The target is a bacterial ferredoxin.

Target sequence: MALKVKVDRELCIGAASCVAVAPNTFELDSEGKAVVKKKDGSVEPTSNFVAYTDINDTEENILNSAKSCPVNAIIIVEVDDAGNEIRQVWPS

Starting binder sequence: SRRRRLREALRNGASPEEVGRLTVAVVYPEMSPERAKLFVRRYRRLAKKPEFSERLKAKFAIVAGLFDEEGELSYEQVMAVSEELFDNN

This is the structural model for those sequences.
């Protein structure tokens, strides 16, 4: 099962609960919005999906961080081998 | 202090909801009046979008309402009002 995650910047209120739960996955940028941290030390600065293979964190921890968001700004999808979205895992 | 309470909550394994409430209580009061105006305007707009559920729209309205007429927040105000914001059940 292949997963990708993004932060919808329009929805994000900067509550940082996701950073508290999954500091390896998220940090706050200079505007106070959560962004996804990648293994290569860069961040995804926009609302684009990041593959779990690029993130140094567990599937369970990323899901728990998304569940902690009070406004459902974190979106998790399952993709097939070609990278096509199969279903939305969170919000469910 | 607010930062001390946040550190204690993390040490004691507090729920993500409690951590989120405390983080907002630390971060939001540092917002400038200019930034607060834009923040309020955004979440008032989001609270009116028909594509969001009534529950989510209510949360956006709570966020917009955290600031008073002067654009100020207090810790007690955040804790008292944000319980509905961070209730994910």
């Amino acid at each position: 099962m292949a997963l990708k995650v993004k932060v919808d910047r329009e929805l994000c209120i900067g509550a940082a609960s996701c950073v508290a739960v999954a500091p390896n996955t998220f940090e706050l940028d200079s505007e106070g919005k959560a962004v996804v941290k990648k293994k290569d030390g860069s961040v995804e600065p926009t609302s684009n999906f990041v593959a779990y293979t690029d993130i140094n964190d567990t599937e369970e921890n990323i899901l728990n961080s998304a569940k902690s968001c009070p406004v459902n700004a974190i979106i998790i999808v399952e993709v097939d081998d070609a990278g096509n979205e199969i279903r939305q895992v969170w919000p469910s | 202090s607010r930062r001390r309470r946040l550190r204690e909550a993390l040490r004691n394994g507090a729920s993500p909801e409690e951590v989120g409430r405390l983080t907002v209580a630390v971060v939001y009061p540092e917002m400038s009046p200019e930034r607060a105006k834009l923040f309020v305007r955004r979440y008032r707009r989001l609270a009116k979008k028909p594509e969001f559920s009534e529950r989510l729209k209510a949360k956006f309205a709570i966020v917009a309402g955290l600031f008073d007429e002067e654009g100020e927040l207090s810790y007690e105000q955040v804790m008292a009002v944000s319980e509905e914001l961070f209730d994910n059940n």

All structures and binding outcomes here are computed predictions, not measurements.

Q: What happens when the binder takes the edits Pro16 to Lys, Tyr28 to Val and Arg42 to Gln?

A: Predicted binding is reduced, so the starting design remains the incumbent, the best so far. In its second helix, Pro16 rests against target Ser68 and Tyr28 hydrogen-bonds to the backbone of target Ile13. Replacing Arg42 removes a positive charge near target Lys33, but any relief seems outweighed, and the variant has no reliable placement.

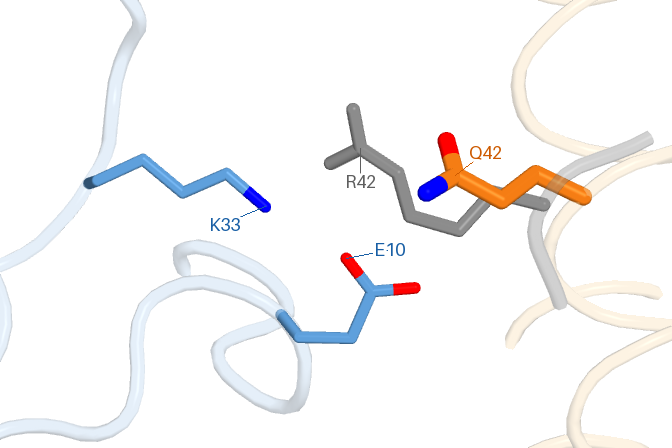
Binder Arg42 to Gln near target Glu10 and Lys33, with the old side chain gray, the new one orange and target residues blue. Here and below, any dashes link polar atoms that lie close in one sampled model; a bond that most other predictions lack is treated as absent in the text.

Q: How does the binder fare with Val24 to Phe, Leu56 to Gln and Lys59 to Ser?

A: This variant has reduced predicted binding. In the incumbent, Val24 meets target Ala15, Leu56 meets target Val71, and Lys59 hydrogen-bonds to the backbone of target Pro70. With no dependable complex to inspect, no single edit can be blamed.

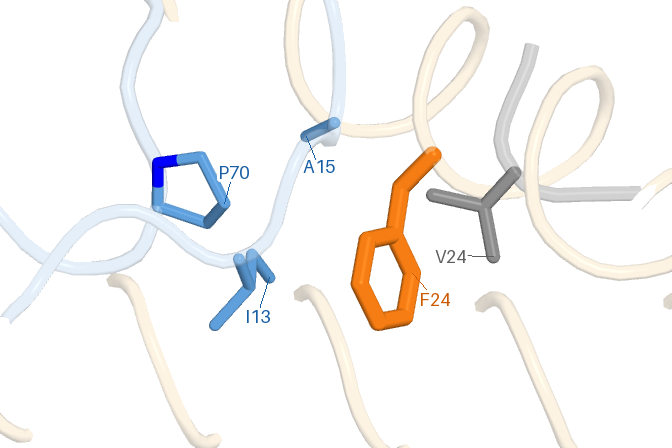
Binder Val24 to Phe, with target Ile13, Ala15 and Pro70.

Q: What does Phe39 to Gly do in the binder's third helix?

A: It reduces predicted binding. Phe39 only grazes target Ile13, so lost contact explains little. Glycine's flexibility may weaken the helix.

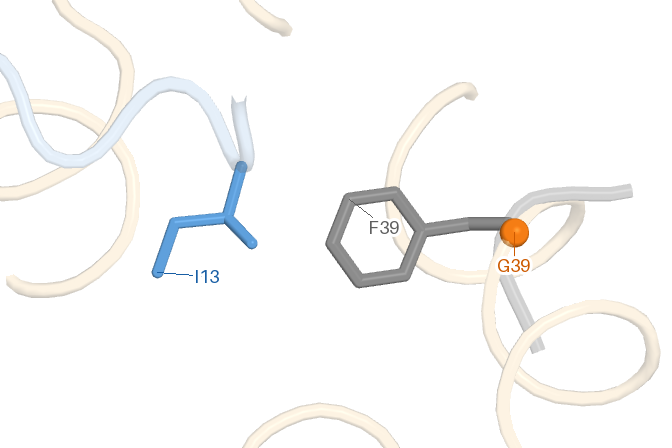
Binder Phe39 to Gly beside target Ile13.

Q: What about Phe52 to Leu, in a binder loop?

A: Predicted binding is reduced relative to the incumbent, where Phe52 lies against target Leu11. Leucine is also hydrophobic, but may be too small to fill the ring's space.

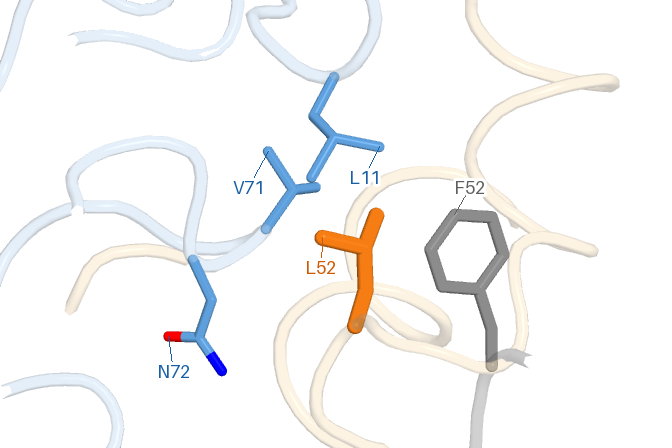
Binder Phe52 to Leu, with target Leu11, Val71 and Asn72.

Q: What follows from combining Gly20 to Val, Val24 to Phe and Tyr43 to Ile?

A: Together they reduce predicted binding. Binder Gly20 and Val24 sit by target Ser17 and Ala15, where larger side chains may crowd. Binder Tyr43 contacts target Ile13 and hydrogen-bonds to the backbone of target Cys12, a bond that isoleucine's side chain cannot make. Either effect could contribute.

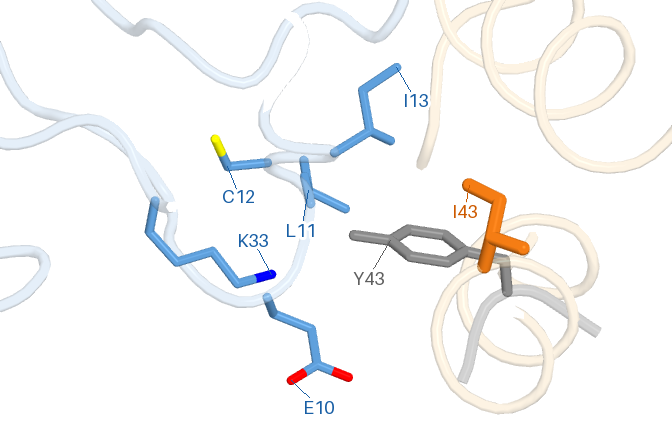
Binder Tyr43 to Ile, with target Glu10, Leu11, Cys12, Ile13 and Lys33.

Q: How does Tyr28 to His compare with the incumbent?

A: Binding is predicted to be reduced. Histidine can form hydrogen bonds, but it is shorter than tyrosine and may not reach the backbone of target Ile13. The variant's own contacts are uncertain.

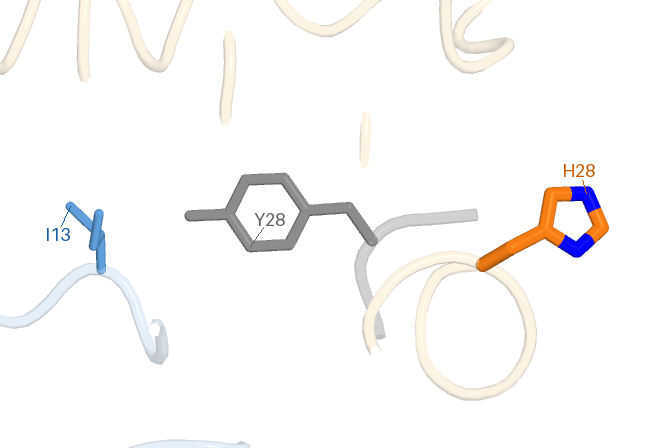
Binder Tyr28 to His beside target Ile13.

Q: What is the effect of Phe39 to His?

A: Predicted binding is improved, and this variant becomes the incumbent. Like phenylalanine, histidine only brushes target Ile13, so that contact does not explain the gain. Given the glycine result, the position may suit a ring with some polarity.

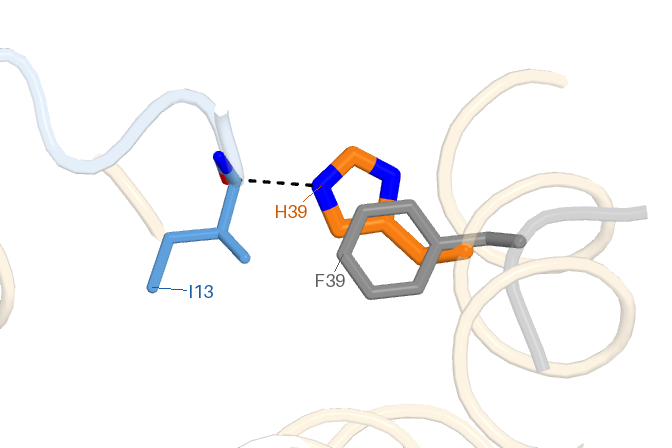
Binder Phe39 to His beside target Ile13.

Q: With His39 carried forward, what do Arg42 to Ala, Phe60 to Arg and Phe86 to Trp do?

A: They greatly reduce predicted binding. The incumbent's Arg42 lies near target Lys33, its Phe60 covers target Leu11 and Val71, and its Phe86 meets target Ser68 and Pro70. Burying a charge at position 60 is a plausible cost, though it is not tested alone.

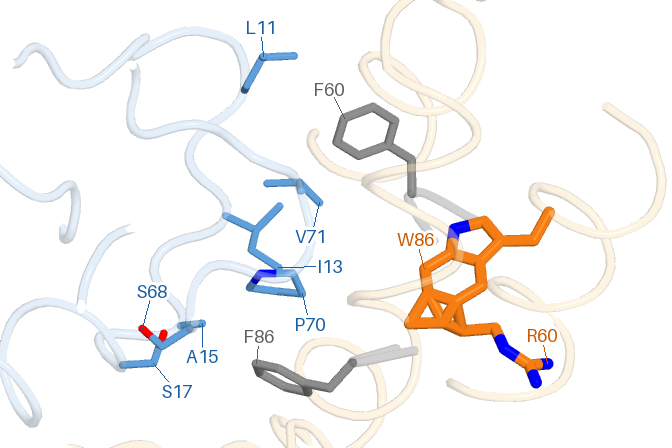
Binder Phe86 to Trp and Phe60 to Arg, with target residues including Leu11, Ser68, Pro70 and Val71.

Q: What comes of Leu6 to Phe, Leu10 to His and Leu46 to Phe?

A: Predicted binding is sharply reduced. In the incumbent's first helix, Leu6 has no lasting target contact and Leu10 touches target Ala20, while in the third, Leu46 lies along target Glu10. Rings may fit poorly in place of these leucines, but their effects cannot be separated.

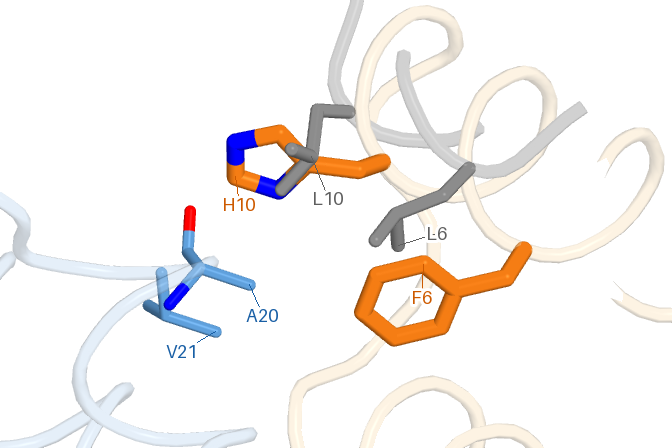
Binder Leu10 to His and Leu6 to Phe, with target Ala20 and Val21.

Q: How about Arg35 to Leu, Leu46 to Val and Ala80 to Ser?

A: The result is much reduced predicted binding. Beforehand, binder Arg35 skims target Glu31, binder Leu46 meets target Glu10, and binder Ala80 makes no consistent contact. Valine and serine favor helices less than the residues they replace, so the fold may suffer.

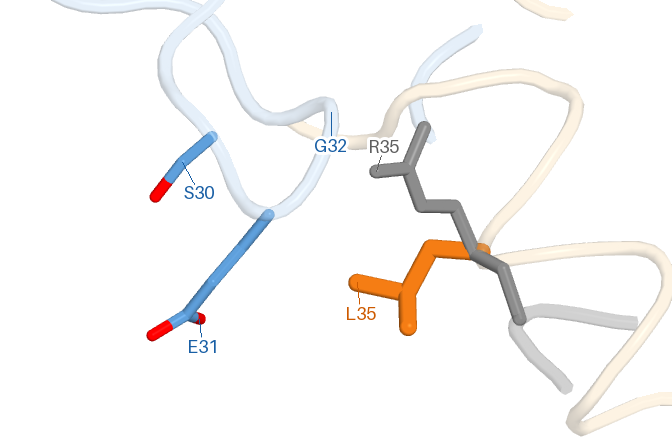
Binder Arg35 to Leu, with target Ser30, Glu31 and Gly32.

Q: What does Val27 to Ile do in the binder's second helix?

A: It greatly reduces predicted binding. Val27 sits against target Ala15, whereas the variant finds no convincing fit. Isoleucine is only one carbon larger, which suggests there is little spare room.

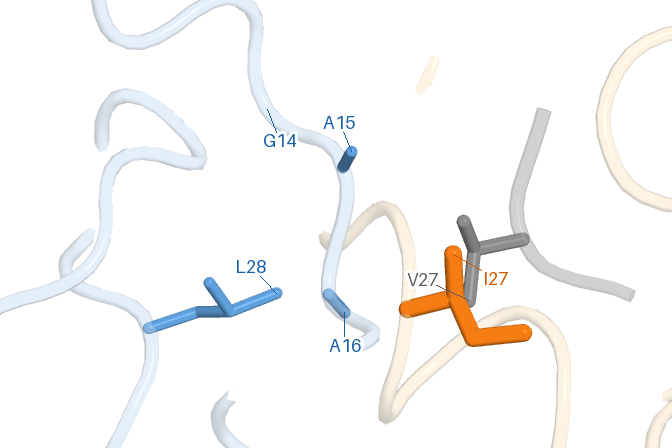
Binder Val27 to Ile, with target Gly14, Ala15, Ala16 and Leu28.

Q: What happens with Val24 to Arg, Leu46 to Val and Leu56 to Phe?

A: Predicted binding is reduced by a wide margin. In this incumbent, Val24 has no stable target contact, Leu46 meets target Glu10, and Leu56 just reaches target Val71. Added bulk, added charge or a shorter side chain at 46 could each be responsible.

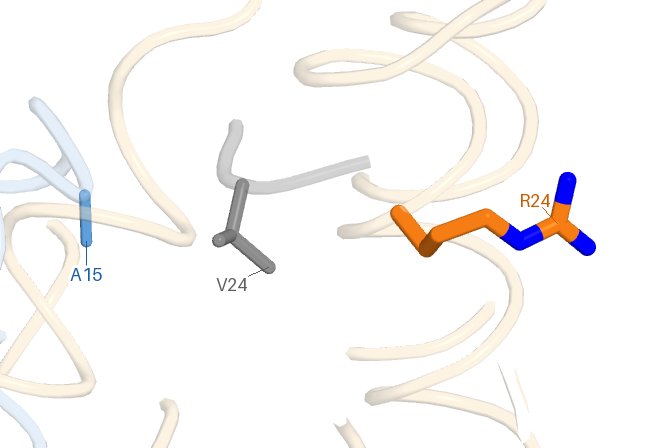
Binder Val24 to Arg near target Ala15.

Q: And Val81 to Ala, in the binder's fifth helix?

A: Predicted binding is strongly reduced. Val81 makes no sustained contact with the target, so the interface offers no explanation. It may help hold the binder's helices together.

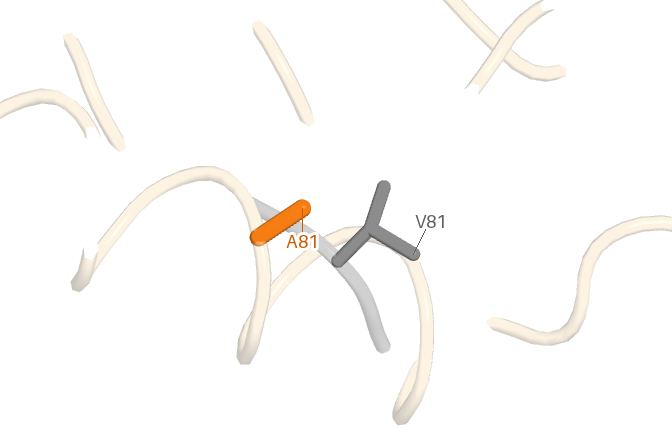
Binder Val81 to Ala, with no target residue close enough to draw.

Q: How does the binder respond to Val27 to Trp?

A: Its predicted binding is greatly reduced. A large ring replaces the compact side chain facing target Ala15. As with isoleucine, crowding is a likely cause.

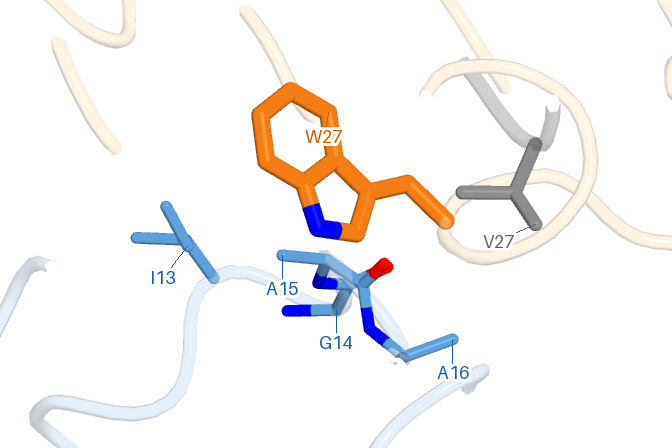
Binder Val27 to Trp, with target Ile13, Gly14, Ala15 and Ala16.

Q: What is the effect of Pro16 to Ser?

A: A large reduction in predicted binding follows. The incumbent's Pro16 nestles against Asn64, Lys67 and Ser68 on a target helix. Serine lacks proline's rigid, nonpolar ring, which may be what seats this end of the binder's second helix.

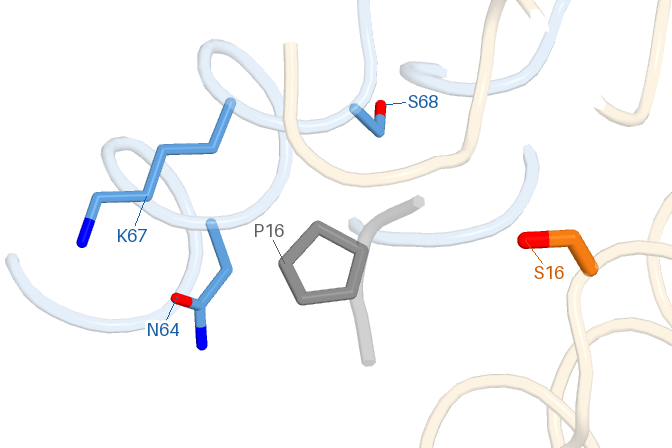
Binder Pro16 to Ser, with target Asn64, Lys67 and Ser68.

Q: What about Lys49 to Asp, in a binder loop?

A: Predicted binding is heavily reduced. Lys49 forms a salt bridge with target Glu10 in the incumbent. Aspartate reverses the charge, probably turning attraction into repulsion.

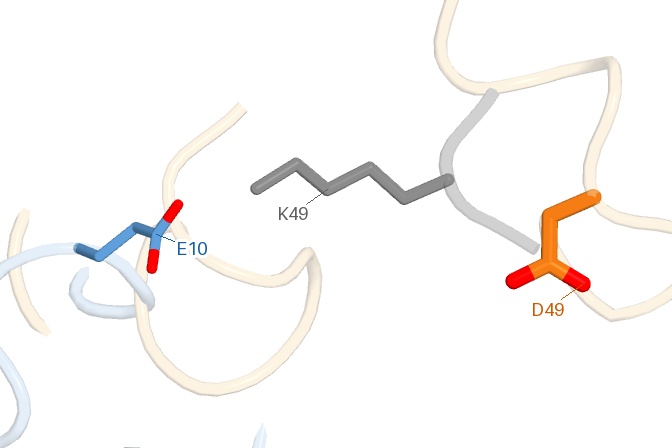
Binder Lys49 to Asp near target Glu10.

Q: What comes of Leu56 to Gln, Gly65 to Ala and Leu85 to Val?

A: Predicted binding is greatly improved, and the variant becomes the incumbent. Where Leu56 only grazes target Val71, Gln56 hydrogen-bonds to that residue's backbone and to target Asn72, against which it also rests. Binder Ala65 has no persistent target contact but may steady the fourth helix, where Phe67 now meets target Ile13. Binder Val85 keeps leucine's contact with target Pro70.

The new hydrogen bonds are an appealing explanation, since an amide suits the exposed polar groups of a loop. However, no variant isolates Gln56, and alongside Phe24 and Ser59 it appears in a binder with reduced predicted binding.

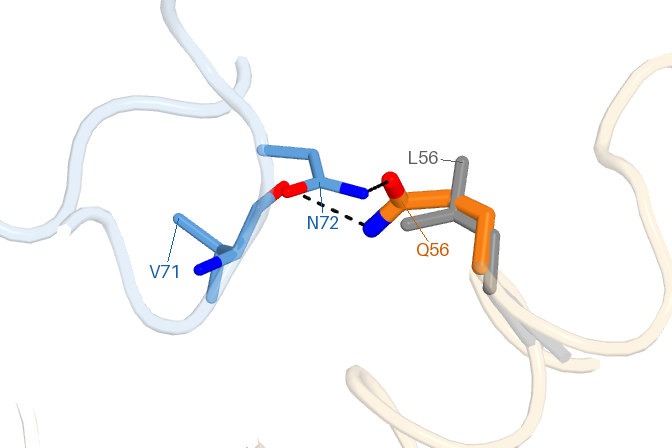
Binder Leu56 to Gln, with target Val71 and Asn72.

The best design overall carries Phe39 to His, Leu56 to Gln, Gly65 to Ala and Leu85 to Val. Its interface is confidently modelled, and its predicted binding is greatly improved over the start.

Final binder sequence: SRRRRLREALRNGASPEEVGRLTVAVVYPEMSPERAKLHVRRYRRLAKKPEFSERQKAKFAIVAALFDEEGELSYEQVMAVSEEVFDNN

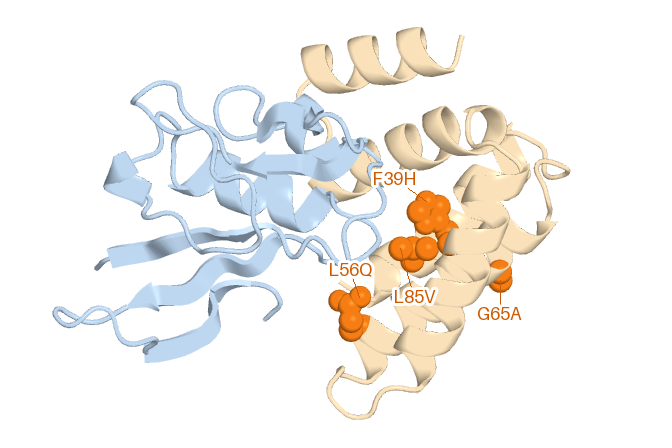
The whole final complex, with the target pale blue, the binder pale orange and side chains that differ from the start as orange spheres.

Against this target, the predictions favor hydrophobic cover for the loops. Binder Phe52 and Phe60 meet target Leu11, binder Phe60 and Val63 meet target Val71, binder Phe67 meets target Ile13, and binder Val85 and Phe86 meet target Pro70. Compact residues suit other sites, with proline at binder position 16 against the target helix and valine at 27 against target Ala15.

They also favor polar side chains that can reach the target's backbone. In the final model, binder Arg42, Tyr43 and Gln56 hydrogen-bond to it at target Glu10, Leu11 and Val71, respectively. Single edits support tyrosine at binder position 28, histidine at 39 and lysine at 49.

The binder changes to avoid, by these predictions, are extra bulk at 27, serine at 16, glycine at 39, a negative charge at 49, and smaller side chains at 52 or 81, even though position 81 lies away from the target.